Variants of an antibody Fv against a DUF6894 protein

The target is a DUF6894 domain-containing protein from Methylobacteriaceae, with the sequence: MDNGDRGVMTMPQERCHFHCTDGFDVVFDLQGRTVTEEEVRPACASVAADLMQGCAAPVDWSAWIVDVHDAYGQHVMTFGFDEIANEVDIRPALAA

The starting binder is an antibody Fv: VH: QVQLVQSGAEVKKPGSSVKVSCKASGGTFFIIIIHWVRQAPGQGLEYLGYIILPIGTTNYNEKFKGRVTITADKSTSTAYMELSSLRSEDTAVYYCARGKVEFPWSALAYWGQGTMVTVSS VL: DVVMTQSPLSLPVTLGQPASISCRSSQSLGYSFLGDSLYWFQQRPGQSPRRLIYKVSNRDSGVPDRFSGSGSGTDFTLKISRVEAEDVGVYYCMQGLQLPATFGQGTKLEIK

In silico complex, binder last:
């Protein structure tokens, strides 16, 4: 009797698109990326950090957000660039 | 083809509120950002804020924070701007504007016809 | 707020002659990869504003090529190479880098 495969914890993944905007400019994520539900916020933080790191000029990022939708256009999350501080990188703490 | 149609002119008393609508036709799969701008008679343009459709995220000019509320009906691509505690200096034409529907995207590409709001006792 | 200062505020021009409008921002308007967040609008008498140019120098579809924009950082210019009668109106620059977006005072172009 083979029931084992269905009992394993599988984390559903969806293609989500992580667009950045301040209302006047939009950086589109047209290809998207495949994430689980729990990966959405870390991915927002990563996308925001990459954009901020790639910009040479001093910019007030406080109005910038990441707008996340799934492959069907349904809204998933809005993440403020100012929320990066709330996405604590716990990997060093966990690794230690 | 892209068209922004605003609600009609309004005459209001001081202390009341006004709500102006802006229906955007020619929708897209991309983010729709609707901005609100006003112009007092004989004066320049003044920015009020924006809303991002369909998610409803807003940002307001701090000058108007507490008096301005921008909302949307996601199913009809219609944005609303409500201004409360009206004063005579709020007499102005109120415009909505939106970004392009195609690449490259850019802000404030299309403007509504304007809505005259007159505040008088 | 970023202050946008236009010069001149009144611009009488002879038909067929060039016109130049200056716009200066109180802060630099540049992203390194998105271009400077500077826009030009035209408002003909009795009409809604119409965007002419986005991101300093990009003309919108349907805007005649006699209109050109230039500049960077804090200093920007709108030029009309040969003014025509339909160019009468008020011209506004706007910055969209720092919220709230802010407009210049406007430049009223008239045929003399």
């Amino acid at each position: 009797m083979d029931n084992g495969d269905r009992g394993v914890m599988t984390m559903p993944q969806e293609r989500c698109h992580f667009h950045c905007t301040d209302g006047f400019d939009v950086v589109f994520d047209l290809q998207g990326r495949t994430v689980t539900e729990e990966e959405v916020r870390p991915a927002c933080a990563s996308v925001a950090a990459d954009l901020m790191q790639g910009c040479a000029a001093p910019v007030d990022w406080s109005a910038w957000i990441v707008d996340v939708h799934d492959a069907y256009g349904q809204h998933v999350m809005t993440f403020g660039f100012d929320e990066i501080a709330n996405e604590v990188d716990i990997r060093p703490a966990l690794a230690a | 083809q892209v068209q922004l149609v605003q609600s009609g002119a309004e005459v209001k008393k001081p202390g009341s509120s006004v709500k102006v609508s802006c229906k955007a036709s020619g929708g897209t799969f991309f983010i729709i950002i609707i901005h609100w701008v006003r112009q007092a008679p004989g004066q320049g343009l003044e920015y009020l804020g924006y809303i991002i459709l369909p998610i409803g995220t807003t940002n307001y000019n701090e000058k108007f924070k507490g008096r301005v509320t921008i909302t949307a009906d996601k199913s009809t691509s219609t944005a609303y701007m409500e201004l409360s505690s009206l004063r005579s200096e709020d007499t102005a034409v109120y415009y909505c504007a939106r970004g392009k529907v195609e690449f490259p995207w850019s802000a404030l590409a299309y403007w509504g016809q304007g809505t005259m709001v007159t505040v008088s006792s | 707020d970023v202050v946008m200062t236009q010069s001149p505020l009144s611009l009488p021009v002879t038909l067929g002659q060039p016109a130049s409008i200056s716009c200066r921002s109180s802060q630099s308007l540049g992203y390194s990869f998105l271009g400077d967040s500077l826009y030009w609008f035209q408002q003909r008498p009795g009409q809604s504003p119409r965007r002419l140019i986005y991101k300093v120098s990009n003309r919108d579809s349907g805007v005649p090529d006699r209109f050109s924009g230039s500049g960077s950082g804090t200093d920007f210019t709108l030029k009309i190479s040969r003014v025509e009668a339909e160019d009468v109106g008020v011209y506004y620059c706007m910055q969209g880098l720092q919220l709230p977006a802010t407009f210049g005072q406007g430049t009223k172009l008239e045929i003399k």

The site centres on a target loop running from D22 to F28, flanked by strand residues such as H19 and D67 and by a patch containing L51, C55 and W64. Binder residues carry HC or LC for the heavy or light chain, unprefixed residues are the target's, and numbering is sequential along each chain. All structures and changes in binding come from computation, not experiment.

The first mutant, HC I31->D, replaces an isoleucine lying against H19 and D67. Its predicted binding is impaired. No reliable pose emerges, but a carboxylate beside D67 would plausibly be repelled.

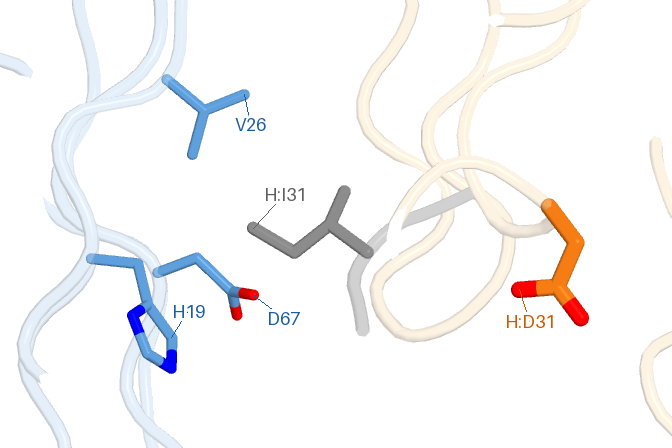
HC I31->D is overlaid on the earlier pose near H19, V26 and D67, with the old side chain gray, the new orange and target residues blue. The close-ups each come from a single predicted structure, whose polar contacts are dashed; only those that persist from model to model count as bonds in the text.

HC F103->R/HC W105->Y alters two CDR-H3 aromatics, the first touching F28 and L30, the second F24, D25, V26 and F28. The pair tightens modelled binding and is carried forward. Arginine finds no stable partner, while tyrosine keeps the tryptophan's contacts, suggesting that one ring suffices there.

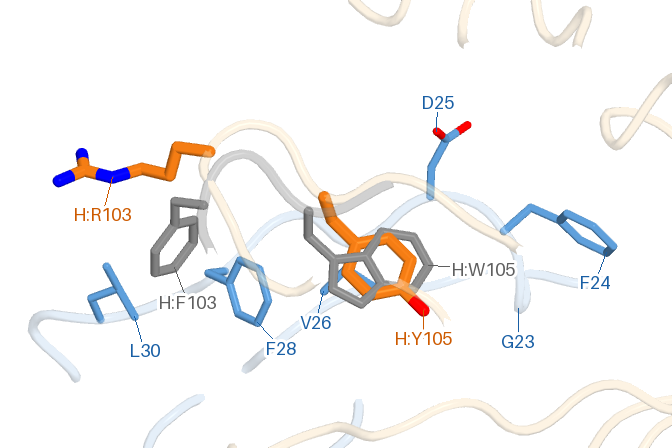
HC F103->R/HC W105->Y is shown with F24, D25, V26, F28 and L30.

HC Y50->F/HC Y105->F removes two hydroxyls. HC Y50 hydrogen-bonds to the D22 backbone, and HC Y105 lies along the central loop. This likely makes a looser binder than the best design so far. HC F50 loses the hydrogen bond and rests on G23 and F24, while HC F105 keeps the same neighbours. Either hydroxyl could matter.

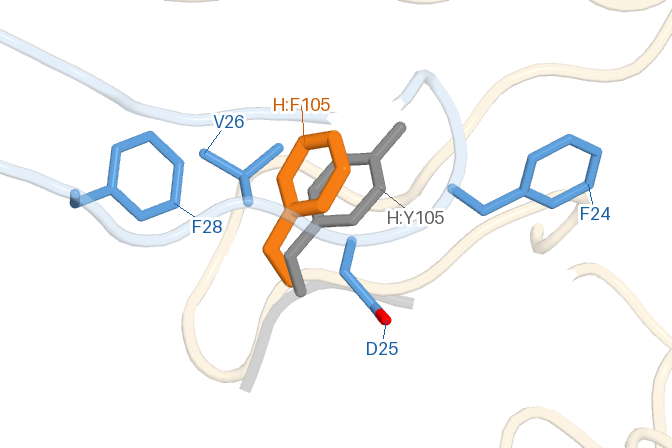
HC Y105->F is shown with F24, D25, V26 and F28.

In LC Y39->V/LC M94->L, the tyrosine grazes F24 and D25, and the methionine presses on F24. The model suggests lower affinity than before. Valine makes no lasting contact and leucine only brushes F24, so poorer enclosure of that ring may be responsible.

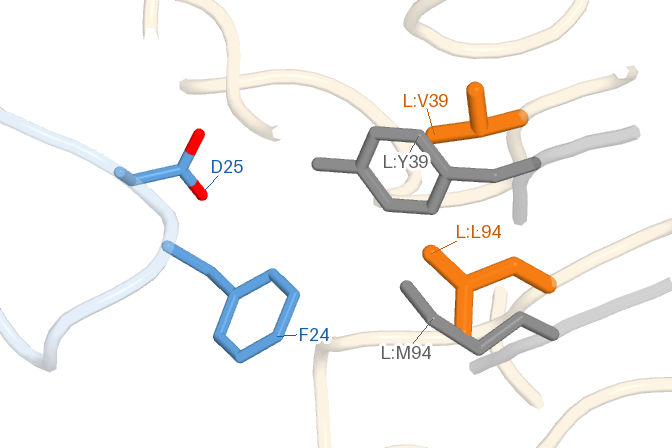
LC Y39->V/LC M94->L appears beside F24 and D25.

HC Y50->Q/HC Y105->W revisits the tyrosines contacting D22 and G23 and the rest of the central loop. Predicted binding is severely impaired. Glutamine retains the D22 backbone bond and tryptophan covers the loop, so the contacts explain little, although some packing against D22 disappears.

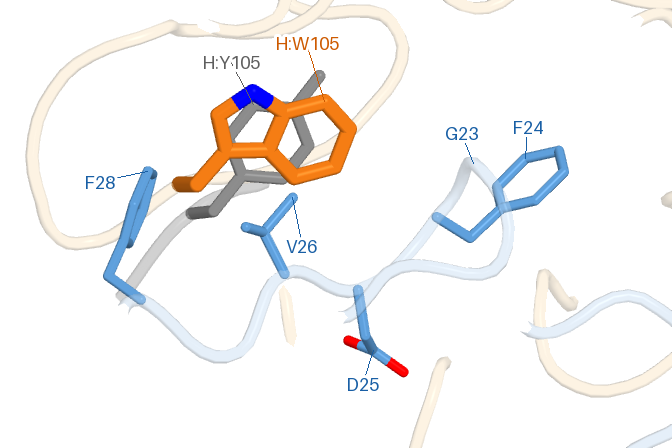
HC Y105->W is drawn with G23, F24, D25, V26 and F28.

HC F30->G/LC Y31->G removes rings that currently touch H69 and V59, respectively. Built into the best design so far, the edits tighten computed binding and are kept. HC G30 has no stable contact, but LC G31 forms a backbone-to-backbone hydrogen bond with D60, and LC F33 gains D25 and V27. Glycine may let CDR-L1 approach more closely, though neither edit is tested alone.

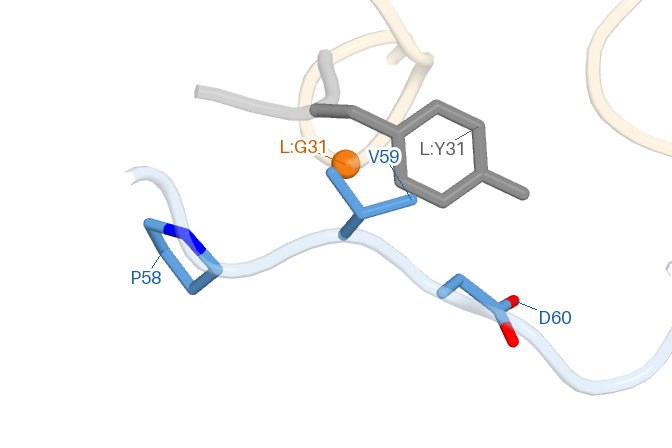
LC Y31->G is shown near P58, V59 and D60, with the old binder overlaid on the new pose.

LC G31->L/LC S32->T changes that D60-bonded glycine and a serine skimming D25 and V59. The result is likely a much looser binder. The D60 bond disappears, leucine scarcely reaches A57 and threonine holds nothing, suggesting that added bulk displaces the loop.

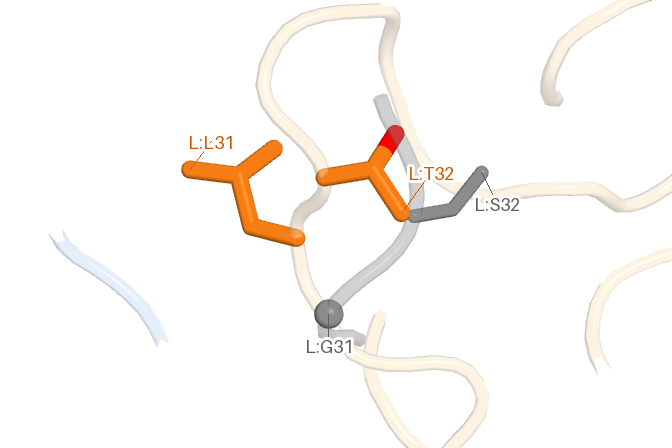
LC G31->L/LC S32->T is shown with the old binder overlaid on the new pose and no target residue near enough to draw.

HC P54->G/HC A107->E replaces a proline against G73 and an alanine against F24. Modelled affinity falls far below its previous level. Without a dependable pose the cause is uncertain, but burying a charge beside F24 or making CDR-H2 more flexible could each be costly.

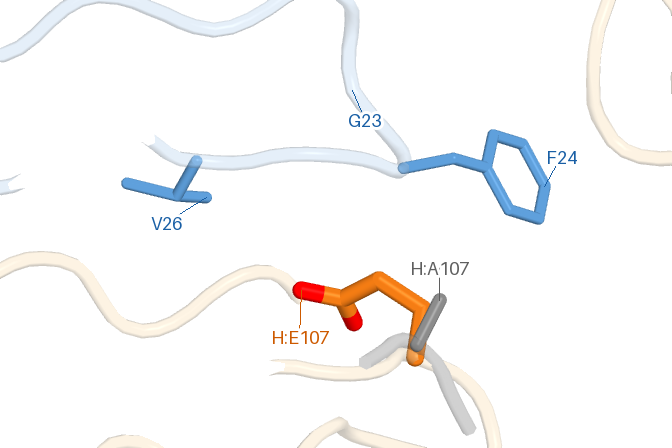
HC A107->E appears with G23, F24 and V26.

In HC I52->Y/LC A101->F, the isoleucine lightly touches T21, I65 and D67, and the alanine meets F24. Binding is predicted to be greatly impaired. Tyrosine hydrogen-bonds to D67 and phenylalanine contacts F24, but HC T57 loses its own D67 bond, HC Y47 leaves F24 and HC I55 leaves H69. The larger rings seem to crowd out existing interactions.

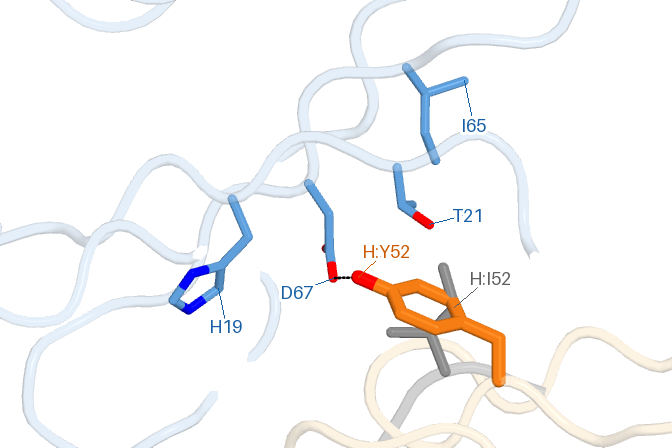
HC I52->Y is drawn with H19, T21, I65 and D67.

HC Y105->D/HC A107->F exchanges the tyrosine along the central loop and the alanine on F24. Together the edits loosen predicted binding. Aspartate makes no persistent contact, and although phenylalanine reaches F24, HC Y47 loses it. A ring at the new position apparently cannot replace one spanning the loop.

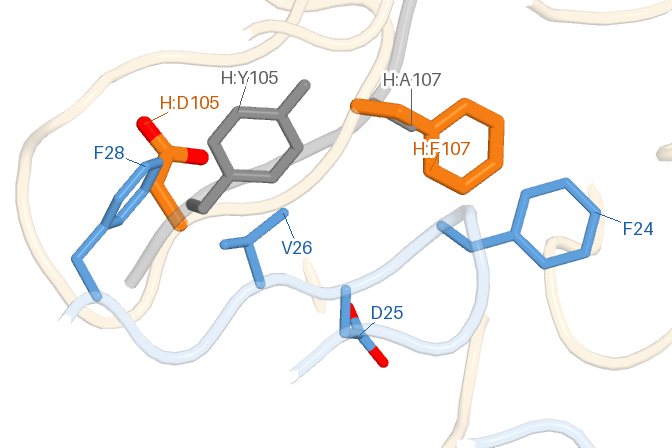
HC Y105->D/HC A107->F is shown with F24, D25, V26 and F28.

HC I33->A/LC N58->T trims an isoleucine resting on G23 and V26 and changes an asparagine with no regular target partner. This mutant likely binds much more loosely. Its pose is unresolved, but lost hydrophobic packing against the central loop is a reasonable guess at the cause.

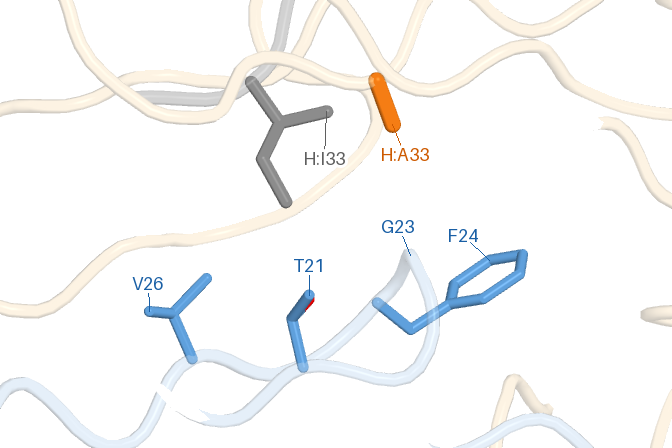
HC I33->A appears beside T21, G23, F24 and V26.

LC F33->V/LC Y39->R replaces a phenylalanine nestled among D25, V27, L51, W61 and W64, and the tyrosine grazing F24 and D25. The model puts affinity far lower than before. Arginine forms a salt bridge with D25, but valine retains only the two tryptophans and the D60 backbone bond is lost. The new charge pair probably cannot offset these losses.

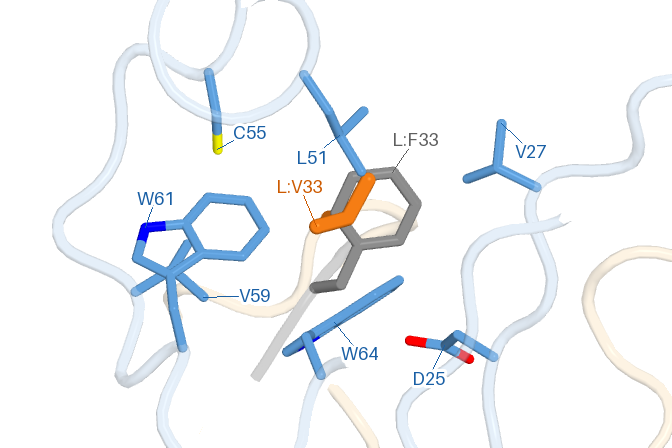
LC F33->V is drawn with D25, V27, L51, C55, W61 and W64.

LC Y39->T changes only the tyrosine at the edge of F24 and D25. Predicted binding improves, and the edit is retained. Threonine has no lasting target contact, and the one gain is HC T57 settling against D67, so the contacts offer no direct explanation.

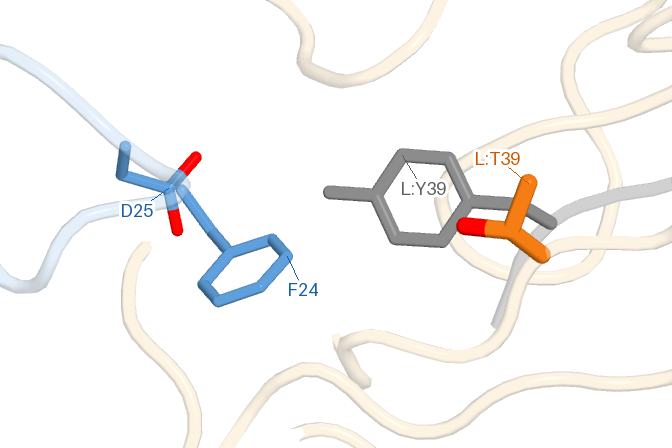
LC Y39->T is shown beside F24 and D25.

LC G31->L/LC F33->L alters the glycine bonded to D60 and the phenylalanine in the hydrophobic patch, where it also touches C55. In the best design so far, these edits sharply loosen computed binding. LC L31 meets A57 instead of D60, and LC L33 reaches only L51 and G54. Both CDR-L1 anchors appear compromised.

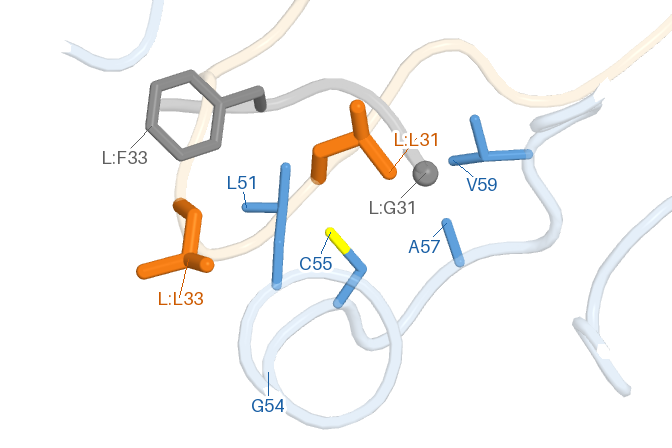
LC G31->L/LC F33->L is shown near L51, G54, C55, A57 and V59, with the old binder overlaid on the new pose.

HC I55->L/HC Y105->F changes an isoleucine against D67, H69 and H75 and the tyrosine over F24, V26 and F28. The binder likely becomes much looser. No trustworthy pose is available to explain this, though isoleucine's branching or the tyrosine hydroxyl may matter.

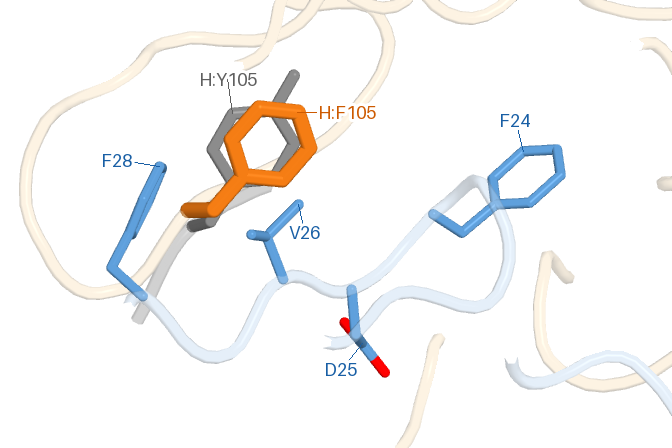
HC Y105->F appears with F24, D25, V26 and F28.

LC F33->M replaces only the ring contacting D25, V27, L51, C55, W61 and W64. The model suggests that this leaves affinity lower. Methionine keeps V27, C55 and W64 but misses the others, and LC S32 gains a hydrogen bond to D25. A flexible chain probably fills this patch less well than a broad ring.

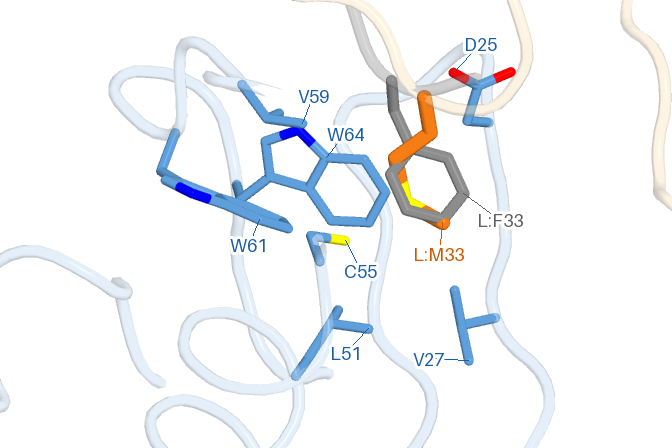
LC F33->M is drawn with D25, V27, L51, C55, W61 and W64.

HC F29->H/LC L99->N replaces a phenylalanine with no stable target contact and a leucine touching F24 and A63. Predicted binding is improved, and both edits are kept. Histidine just brushes F28 and L30, and asparagine holds no contact, so the interface does not readily account for the gain.

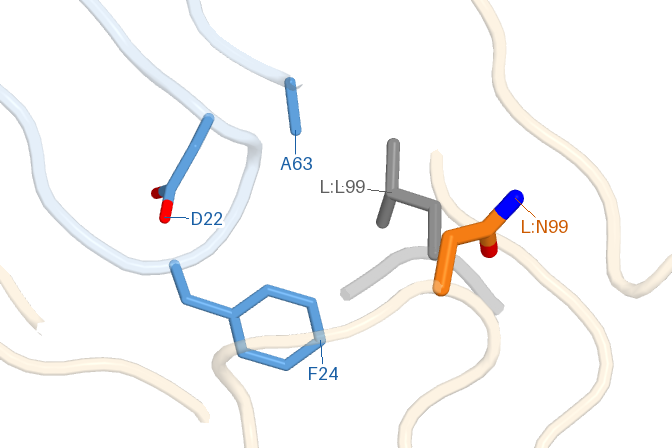
LC L99->N is shown with D22, F24 and A63.

This mutant is the best design overall and is predicted to bind far better than the start. It carries HC F29->H/HC F30->G/HC F103->R/HC W105->Y and LC Y31->G/LC Y39->T/LC L99->N, giving the sequence: VH: QVQLVQSGAEVKKPGSSVKVSCKASGGTHGIIIIHWVRQAPGQGLEYLGYIILPIGTTNYNEKFKGRVTITADKSTSTAYMELSSLRSEDTAVYYCARGKVERPYSALAYWGQGTMVTVSS VL: DVVMTQSPLSLPVTLGQPASISCRSSQSLGGSFLGDSLTWFQQRPGQSPRRLIYKVSNRDSGVPDRFSGSGSGTDFTLKISRVEAEDVGVYYCMQGLQNPATFGQGTKLEIK

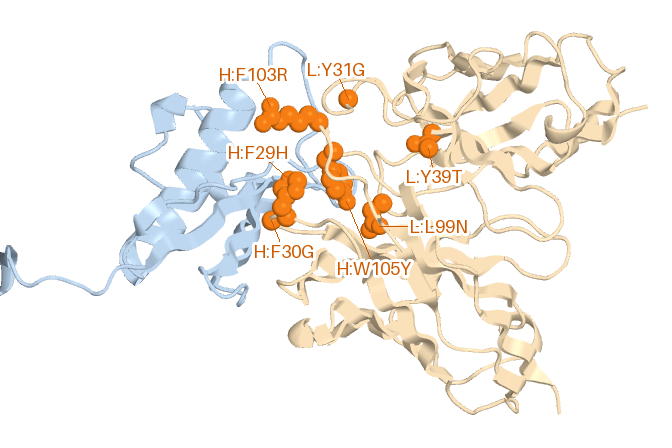
The final complex is shown with the target pale blue, the binder pale orange and side chains that differ from the start as orange spheres.

The predictions favor a binder that encloses F24 with HC H35, HC Y47, HC A107, HC L108, LC M94 and LC A101, and covers the surrounding loop with hydrophobic HC I31 and HC I33 and a tyrosine at HC 105. On one flank they favor a phenylalanine at LC 33 for the patch around L51, W61 and W64, and a glycine at LC 31 bonding to the D60 backbone. On the other, HC I55 and HC T57 meet the strand surface around D67. A hydrogen bond from HC H35 to the G23 backbone and a salt bridge from LC K55 to D25 add polar anchors.

Aromatics at HC 30, HC 103 and LC 39 appear dispensable. The predictions disfavor an acid at HC 31 and non-aromatic replacements for LC F33. On the less certain evidence of paired edits, they also disfavor replacing HC Y50 or HC Y105, shortening HC I33, enlarging LC G31, and adding bulk or charge at the alanines beside F24.